Biochemist: Which surface of the small ribosomal subunit protein bS16 does this nanobody cover?

The target: MAVKLRLTRVGKTKQPQYRIVAADARSPRDGRFIEILGQYNPREEPSLINVDNDKIVKWLSEGAQPSERVAKIIKISGAQEQYEAAKAAGK

The starting binder: EVQLLESGGGLVQPGGSLRLSCAASGFSLRFHYASWVRQAPGKGPEWVSGINHDGSYTYYADSVKGRFTISRDNSKNTLYLQMNSLRAEDTAVYYCARYALSGSSLGDYELYRGQGTLVTVSS

Predicted starting complex, target first:
Amino acid sequence: MAVKLRLTRVGKTKQPQYRIVAADARSPRDGRFIEILGQYNPREEPSLINVDNDKIVKWLSEGAQPSERVAKIIKISGAQEQYEAAKAAGK
Amino acid sequence: EVQLLESGGGLVQPGGSLRLSCAASGFSLRFHYASWVRQAPGKGPEWVSGINHDGSYTYYADSVKGRFTISRDNSKNTLYLQMNSLRAEDTAVYYCARYALSGSSLGDYELYRGQGTLVTVSS
Repeated sequence: MAVKLRLTRVGKTKQPQYRIVAADARSPRDGRFIEILGQYNPREEPSLINVDNDKIVKWLSEGAQPSERVAKIIKISGAQEQYEAAKAAGK
Repeated sequence: EVQLLESGGGLVQPGGSLRLSCAASGFSLRFHYASWVRQAPGKGPEWVSGINHDGSYTYYADSVKGRFTISRDNSKNTLYLQMNSLRAEDTAVYYCARYALSGSSLGDYELYRGQGTLVTVSS
């Protein structure tokens, strides 16, 4: 099963908010997901990024593919550096 | 100008404790994930611990879990690392860090860090 890490919109039309989710790659982007990883609110200044880096690292280690936007989010959140540290330690 | 200033390092015996501080200026720390990274002599940088913007999530490298505690005081614009049960392998220069993306490339980001504070664990 191919898993993607992607954004799912949950806010109102004029107040967009997003969840970061792990989802089966075959699922529609606004459909069923496996796990919620956090939230992204672009309306705050600066934008709110509040994610669970441990969950993100687990999915990355299992081969999940982040979307382009999620890849930027996980760099800002620190999940990418945590993932790289875990990889280095496991070798 | 964004600046991070680490302090609290020193010489300590194995089993001892130290508390590191990182004073941020030129930006409000309360909006950022922040981390501690250490670099031992002759080694590359090693991520130690991270904390999200409001402290609701904390993260630790396996090598320090149970011994180190990261915290933040956003009213003082300061990050902390409480280090207990110190071991010789914890000897390193410790930096606090925060991330900024630079350019448009996915791999291009800047890790802002301070000058570092030396922690030496030796009997």

Structural biologist: It covers the loop and strand from target P46 to D54 and the largely helical stretch from K75 to A85, where binder Y33, S35 and W47 hydrogen-bond to target E81. None of these binders has been made or assayed; structures and outcomes alike are computed.

Biochemist: What does S28→T/F31→Y/Y57→E do to the binder?

Structural biologist: Predicted binding is weaker. Originally, binder F31 rests on target P46, Y57 grazes target N50, and S28 has no steady partner. The mutant cannot be placed reliably, and no single swap can be blamed.

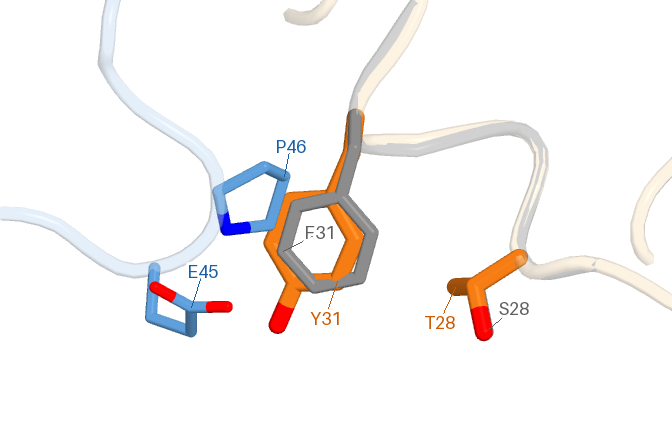
F31→Y and S28→T overlaid on the earlier pose, with old side chains gray, new ones orange, and target E45 and P46 blue. These views use one predicted model apiece and draw its polar contacts as dashes; the text goes by what most predictions agree on, which may be fewer bonds.

Biochemist: And F31→Y/Y99→N/Y109→L?

Structural biologist: Computed binding goes down. In the binder's CDR3, Y109 lies against target K75, while Y99 brushes target K75 and E81. Losing those rings may cost packing, though the new pose is uncertain.

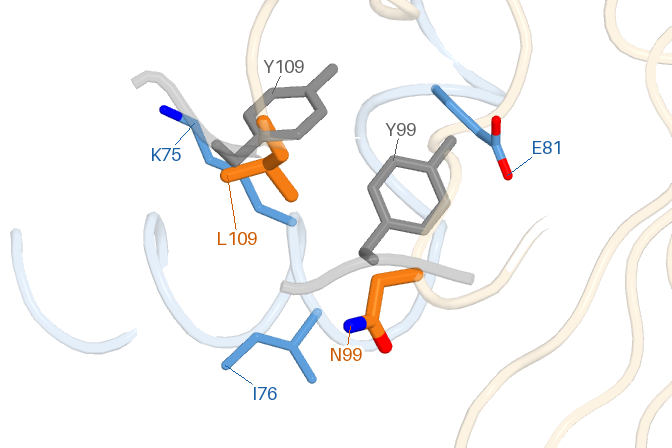
Y109→L and Y99→N overlaid near target K75, I76 and E81.

Biochemist: What about S56→Y/Y59→L/Y99→H?

Structural biologist: Predicted binding is far weaker, with no dependable pose. Binder S56 has no steady contact, but Y59 in CDR2 hydrogen-bonds to the backbone of target V51 and N53. Leucine's side chain cannot, which may contribute.

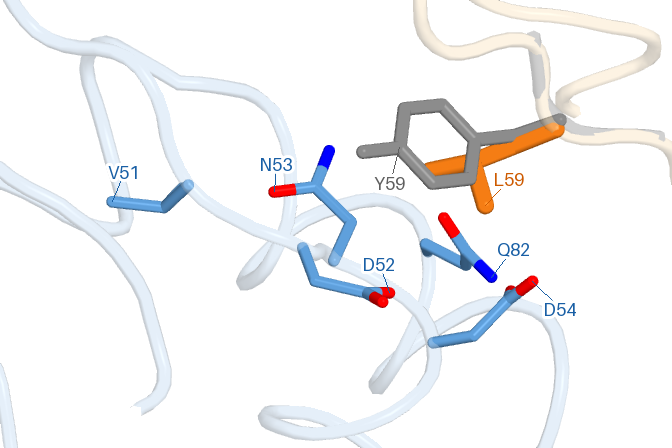
Y59→L overlaid near target V51, N53, D54 and Q82.

Biochemist: How does S35→F fare alone?

Structural biologist: It lowers computed binding. This small CDR1 serine donates a hydrogen bond to target E81. Phenylalanine lacks the hydroxyl and probably crowds the site, although its contacts are unresolved.

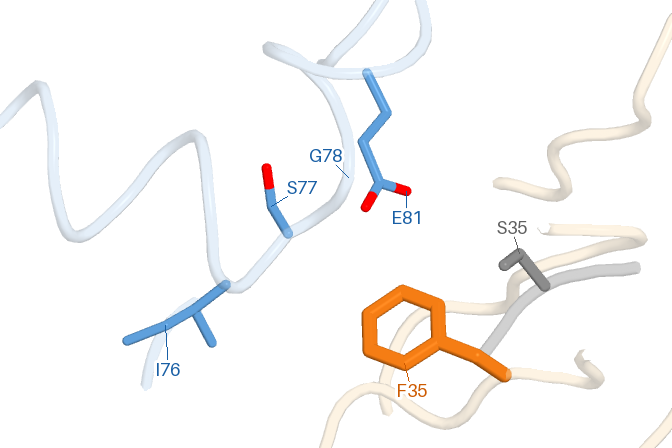
S35→F beside target I76, S77, G78 and E81.

Biochemist: And Y99→L?

Structural biologist: Predicted binding is essentially unchanged, so the start remains the running best. Leucine skims target K75 and I76 instead of K75 and E81, and binder Y109 leaves K75. The ring at 99 seems dispensable in this background.

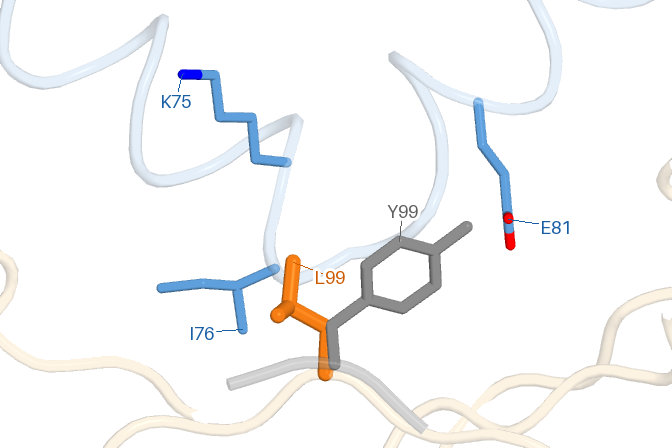
Y99→L beside target K75, I76 and E81.

Biochemist: What happens with R30→Y?

Structural biologist: Computed binding goes up, making this the running best. The CDR1 arginine has no steady partner, whereas tyrosine lies against target E45 and P46, plausibly because rings stack well on proline. Binder L106 also gains target K72, while binder F31, L101 and Y109 lose their earlier contacts.

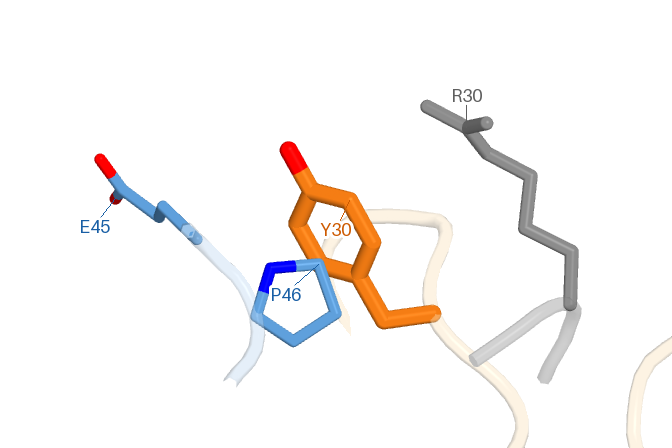
R30→Y near target E45 and P46, with the old binder overlaid on the new pose.

Biochemist: From there, Y30→W/S35→R/G107→P?

Structural biologist: Predicted binding falls sharply, and no pose is trustworthy. Binder Y30's fit against target P46 and S35's bond to target E81 are both at stake. Arginine may be too long despite its favorable charge, and proline could distort CDR3 where glycine grazes target K72.

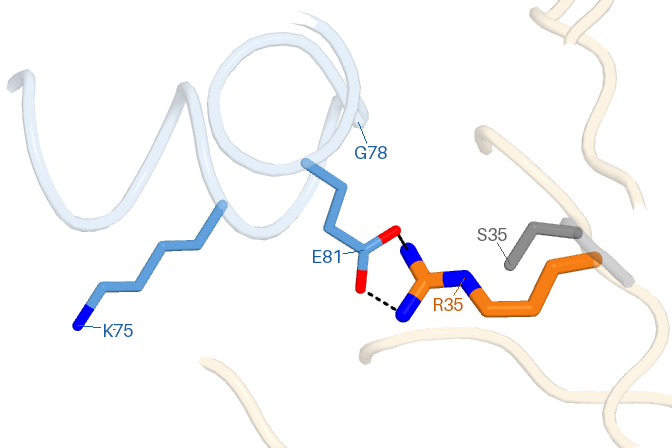
S35→R beside target K75, G78 and E81.

Biochemist: What about Y30→L/H32→N/Y109→W?

Structural biologist: Predicted binding is stronger, and this becomes the running best. Binder position 30 lets go of target E45 and P46, and 32 lets go of I76, but tryptophan at 109 reaches target I49 as well as I76. That wider hydrophobic coverage may outweigh the losses, though no swap is isolated.

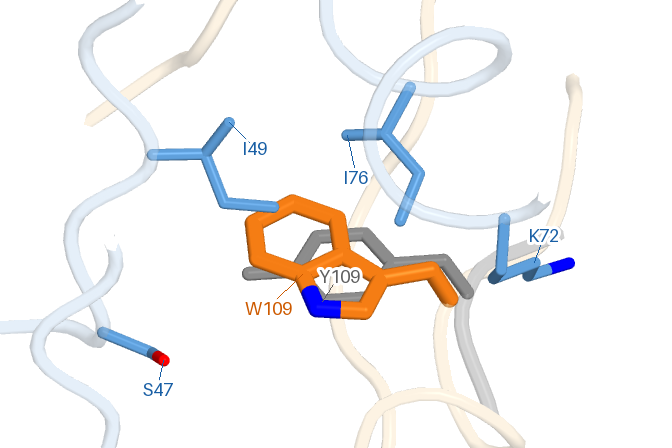
Y109→W beside target S47, I49, K72 and I76.

Biochemist: And H53→M/Y59→R/Y99→D?

Structural biologist: Computed binding drops steeply. In the running best, binder H53 meets target L48 and N50, Y59 meets N53, D54 and Q82, and Y99 meets K75 and I76. Replacing these rings probably undoes that packing, but the new arrangement is unclear.

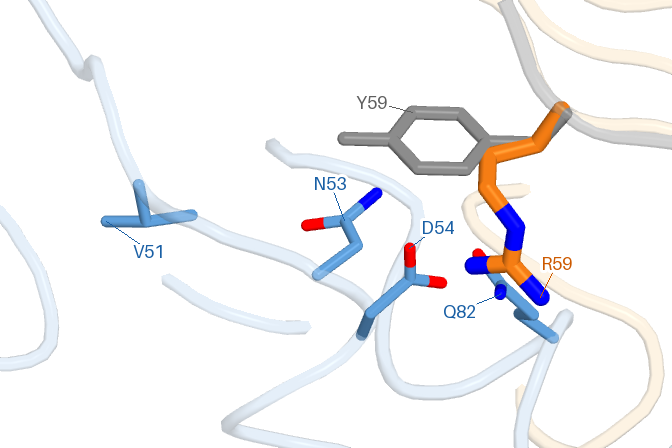
Y59→R overlaid near target V51, N53, D54 and Q82.

Biochemist: What does N32→Y do?

Structural biologist: It makes predicted binding much weaker. Binder N32 has no steady contact and the mutant has no reliable placement, so contacts don't explain the result.

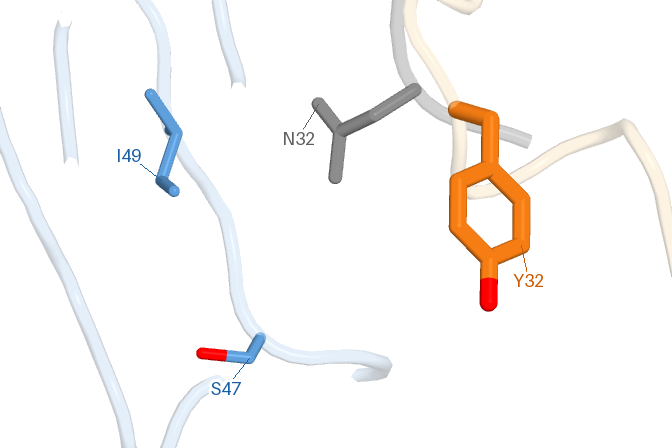
N32→Y overlaid near target S47 and I49.

Biochemist: And L29→G/N32→Y/W109→Y?

Structural biologist: Computed binding goes up, giving a new running best. Binder Y32 now hydrogen-bonds to the backbone of target S47 and covers I49 and I76, while binder Y109 sits against target K75 and I76. Position 29 makes no steady contact either way. Binder Y33 gains target Q82 and Y57 gains V51, though W47 loses its bond to E81 and Y99 leaves K75 and I76.

Perhaps Y32 and W109 compete for the space over target I49, or glycine lets CDR1 bend differently. Either would explain why N32→Y depends on its company.

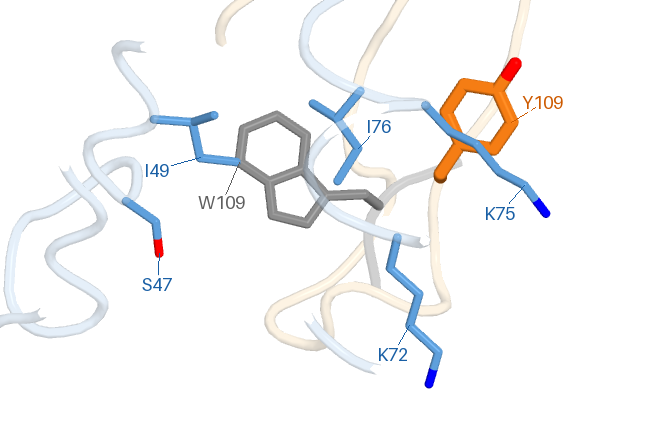
W109→Y beside target I49, K72, K75 and I76.

Biochemist: How about Y57→E/Y99→E/Y109→L?

Structural biologist: Predicted binding is far weaker, with the pose unresolved. In the running best, binder Y57 lies on target V51 and D52, and Y99 hydrogen-bonds to target E81. Both glutamates would face acidic residues, suggesting repulsion, and leucine may cover target K75 and I76 less well.

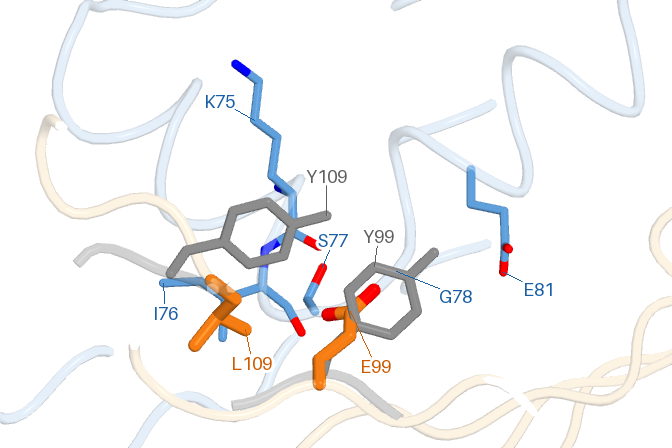
Y99→E and Y109→L overlaid near target K75, I76 and E81.

Biochemist: And L30→H/Y32→F/N52→L?

Structural biologist: Computed binding goes down a long way. Binder L30 touches target P46 in the running best, while Y32 and N52 hydrogen-bond to target S47 and N50. The mutant's contacts are uncertain, but phenylalanine and leucine side chains cannot supply those bonds.

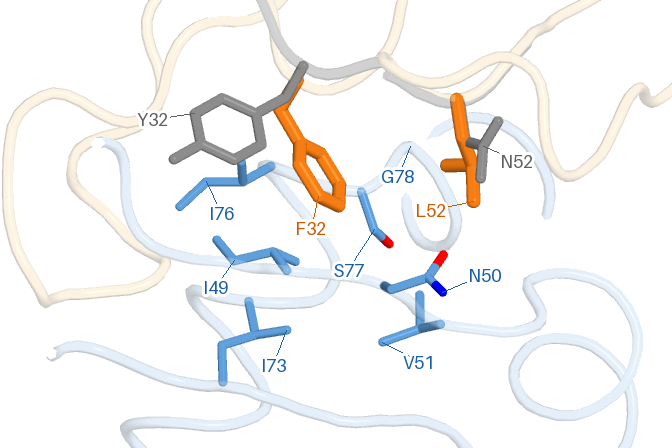
Y32→F and N52→L overlaid near target I49, N50 and I76.

Biochemist: What comes of Y33→R/S35→D/Y99→K?

Structural biologist: A large loss of predicted binding, without a credible pose. Each original side chain hydrogen-bonds to target E81, and binder Y33 also lies over target S77, G78 and Q82. Aspartate probably repels E81, and the flexible positive residues may not reproduce the tyrosines' fit.

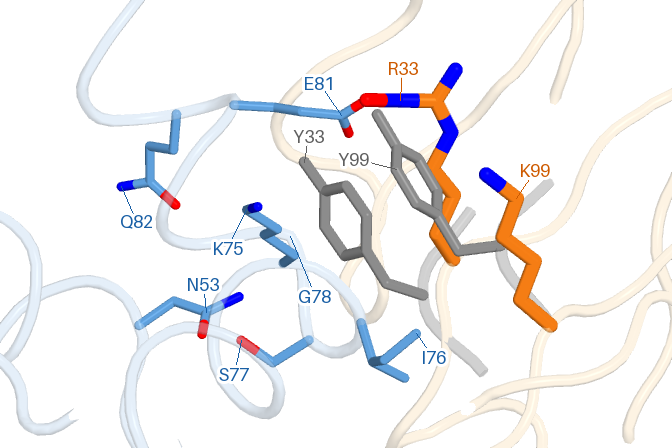
Y33→R and Y99→K beside target S77, G78, E81 and Q82.

Biochemist: And S35→N alone?

Structural biologist: Computed binding falls markedly. Asparagine keeps the hydrogen bond to target E81, but binder Y33 loses its own, Y99 stops packing against E81, and Y57 leaves target D52. The extra bulk seems to unsettle its neighbors.

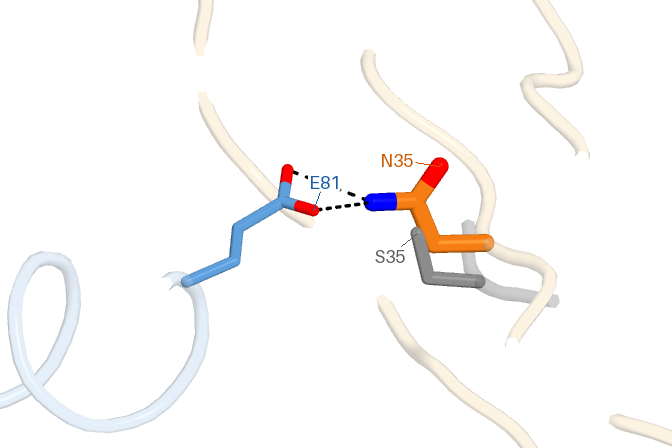
S35→N beside target E81.

Biochemist: What about Y32→F/Y57→K/Y99→K?

Structural biologist: Predicted binding is much weaker. The swaps remove the hydroxyls serving target S47 and E81, and the ring over target V51 and D52. Positive charge near those acids apparently doesn't compensate, though the mutant cannot be positioned with confidence.

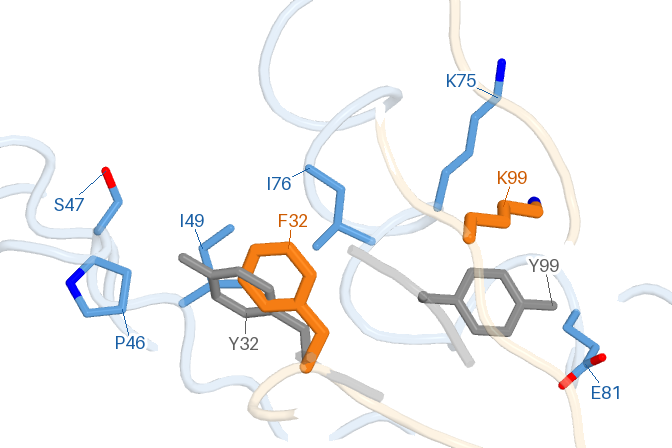
Y32→F and Y99→K overlaid near target S47, I49, I76 and E81.

Biochemist: Which design ranks highest overall?

Structural biologist: The one carrying L29→G/R30→L/H32→Y relative to the start, with tyrosine back at 109. Its predicted binding is far stronger than the start's, and confidence in its interface is moderate.

Its sequence: EVQLLESGGGLVQPGGSLRLSCAASGFSGLFYYASWVRQAPGKGPEWVSGINHDGSYTYYADSVKGRFTISRDNSKNTLYLQMNSLRAEDTAVYYCARYALSGSSLGDYELYRGQGTLVTVSS

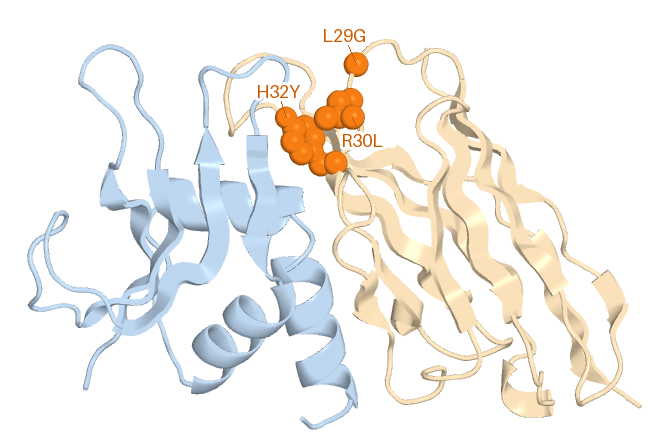
The whole final complex, with the target pale blue, the binder pale orange, and side chains differing from the start as orange spheres.

Biochemist: So what does this target want from a binder?

Structural biologist: The predictions favor neutral hydrogen-bond donors around target E81: binder Y33, Y99 and a small serine at 35, where even asparagine is costly. Over target I49 and I76 they favor aromatic cover, best supplied by binder Y32 alongside G29 and Y109, with L101 and L106 adding hydrophobic contact along the target helix. From target N50 to D54, they favor keeping binder N52's hydrogen bond and the rings of H53, Y57 and Y59. Binder L30 covers target P46, while framework W47 lies on target E81, Q82 and A85, and D62 forms a salt bridge with target K91.

They argue against enlarging binder S35, or adding Y32 while L29 and W109 remain. They also disfavor trading interface tyrosines for charged residues of either sign, although that evidence comes entirely from combined swaps.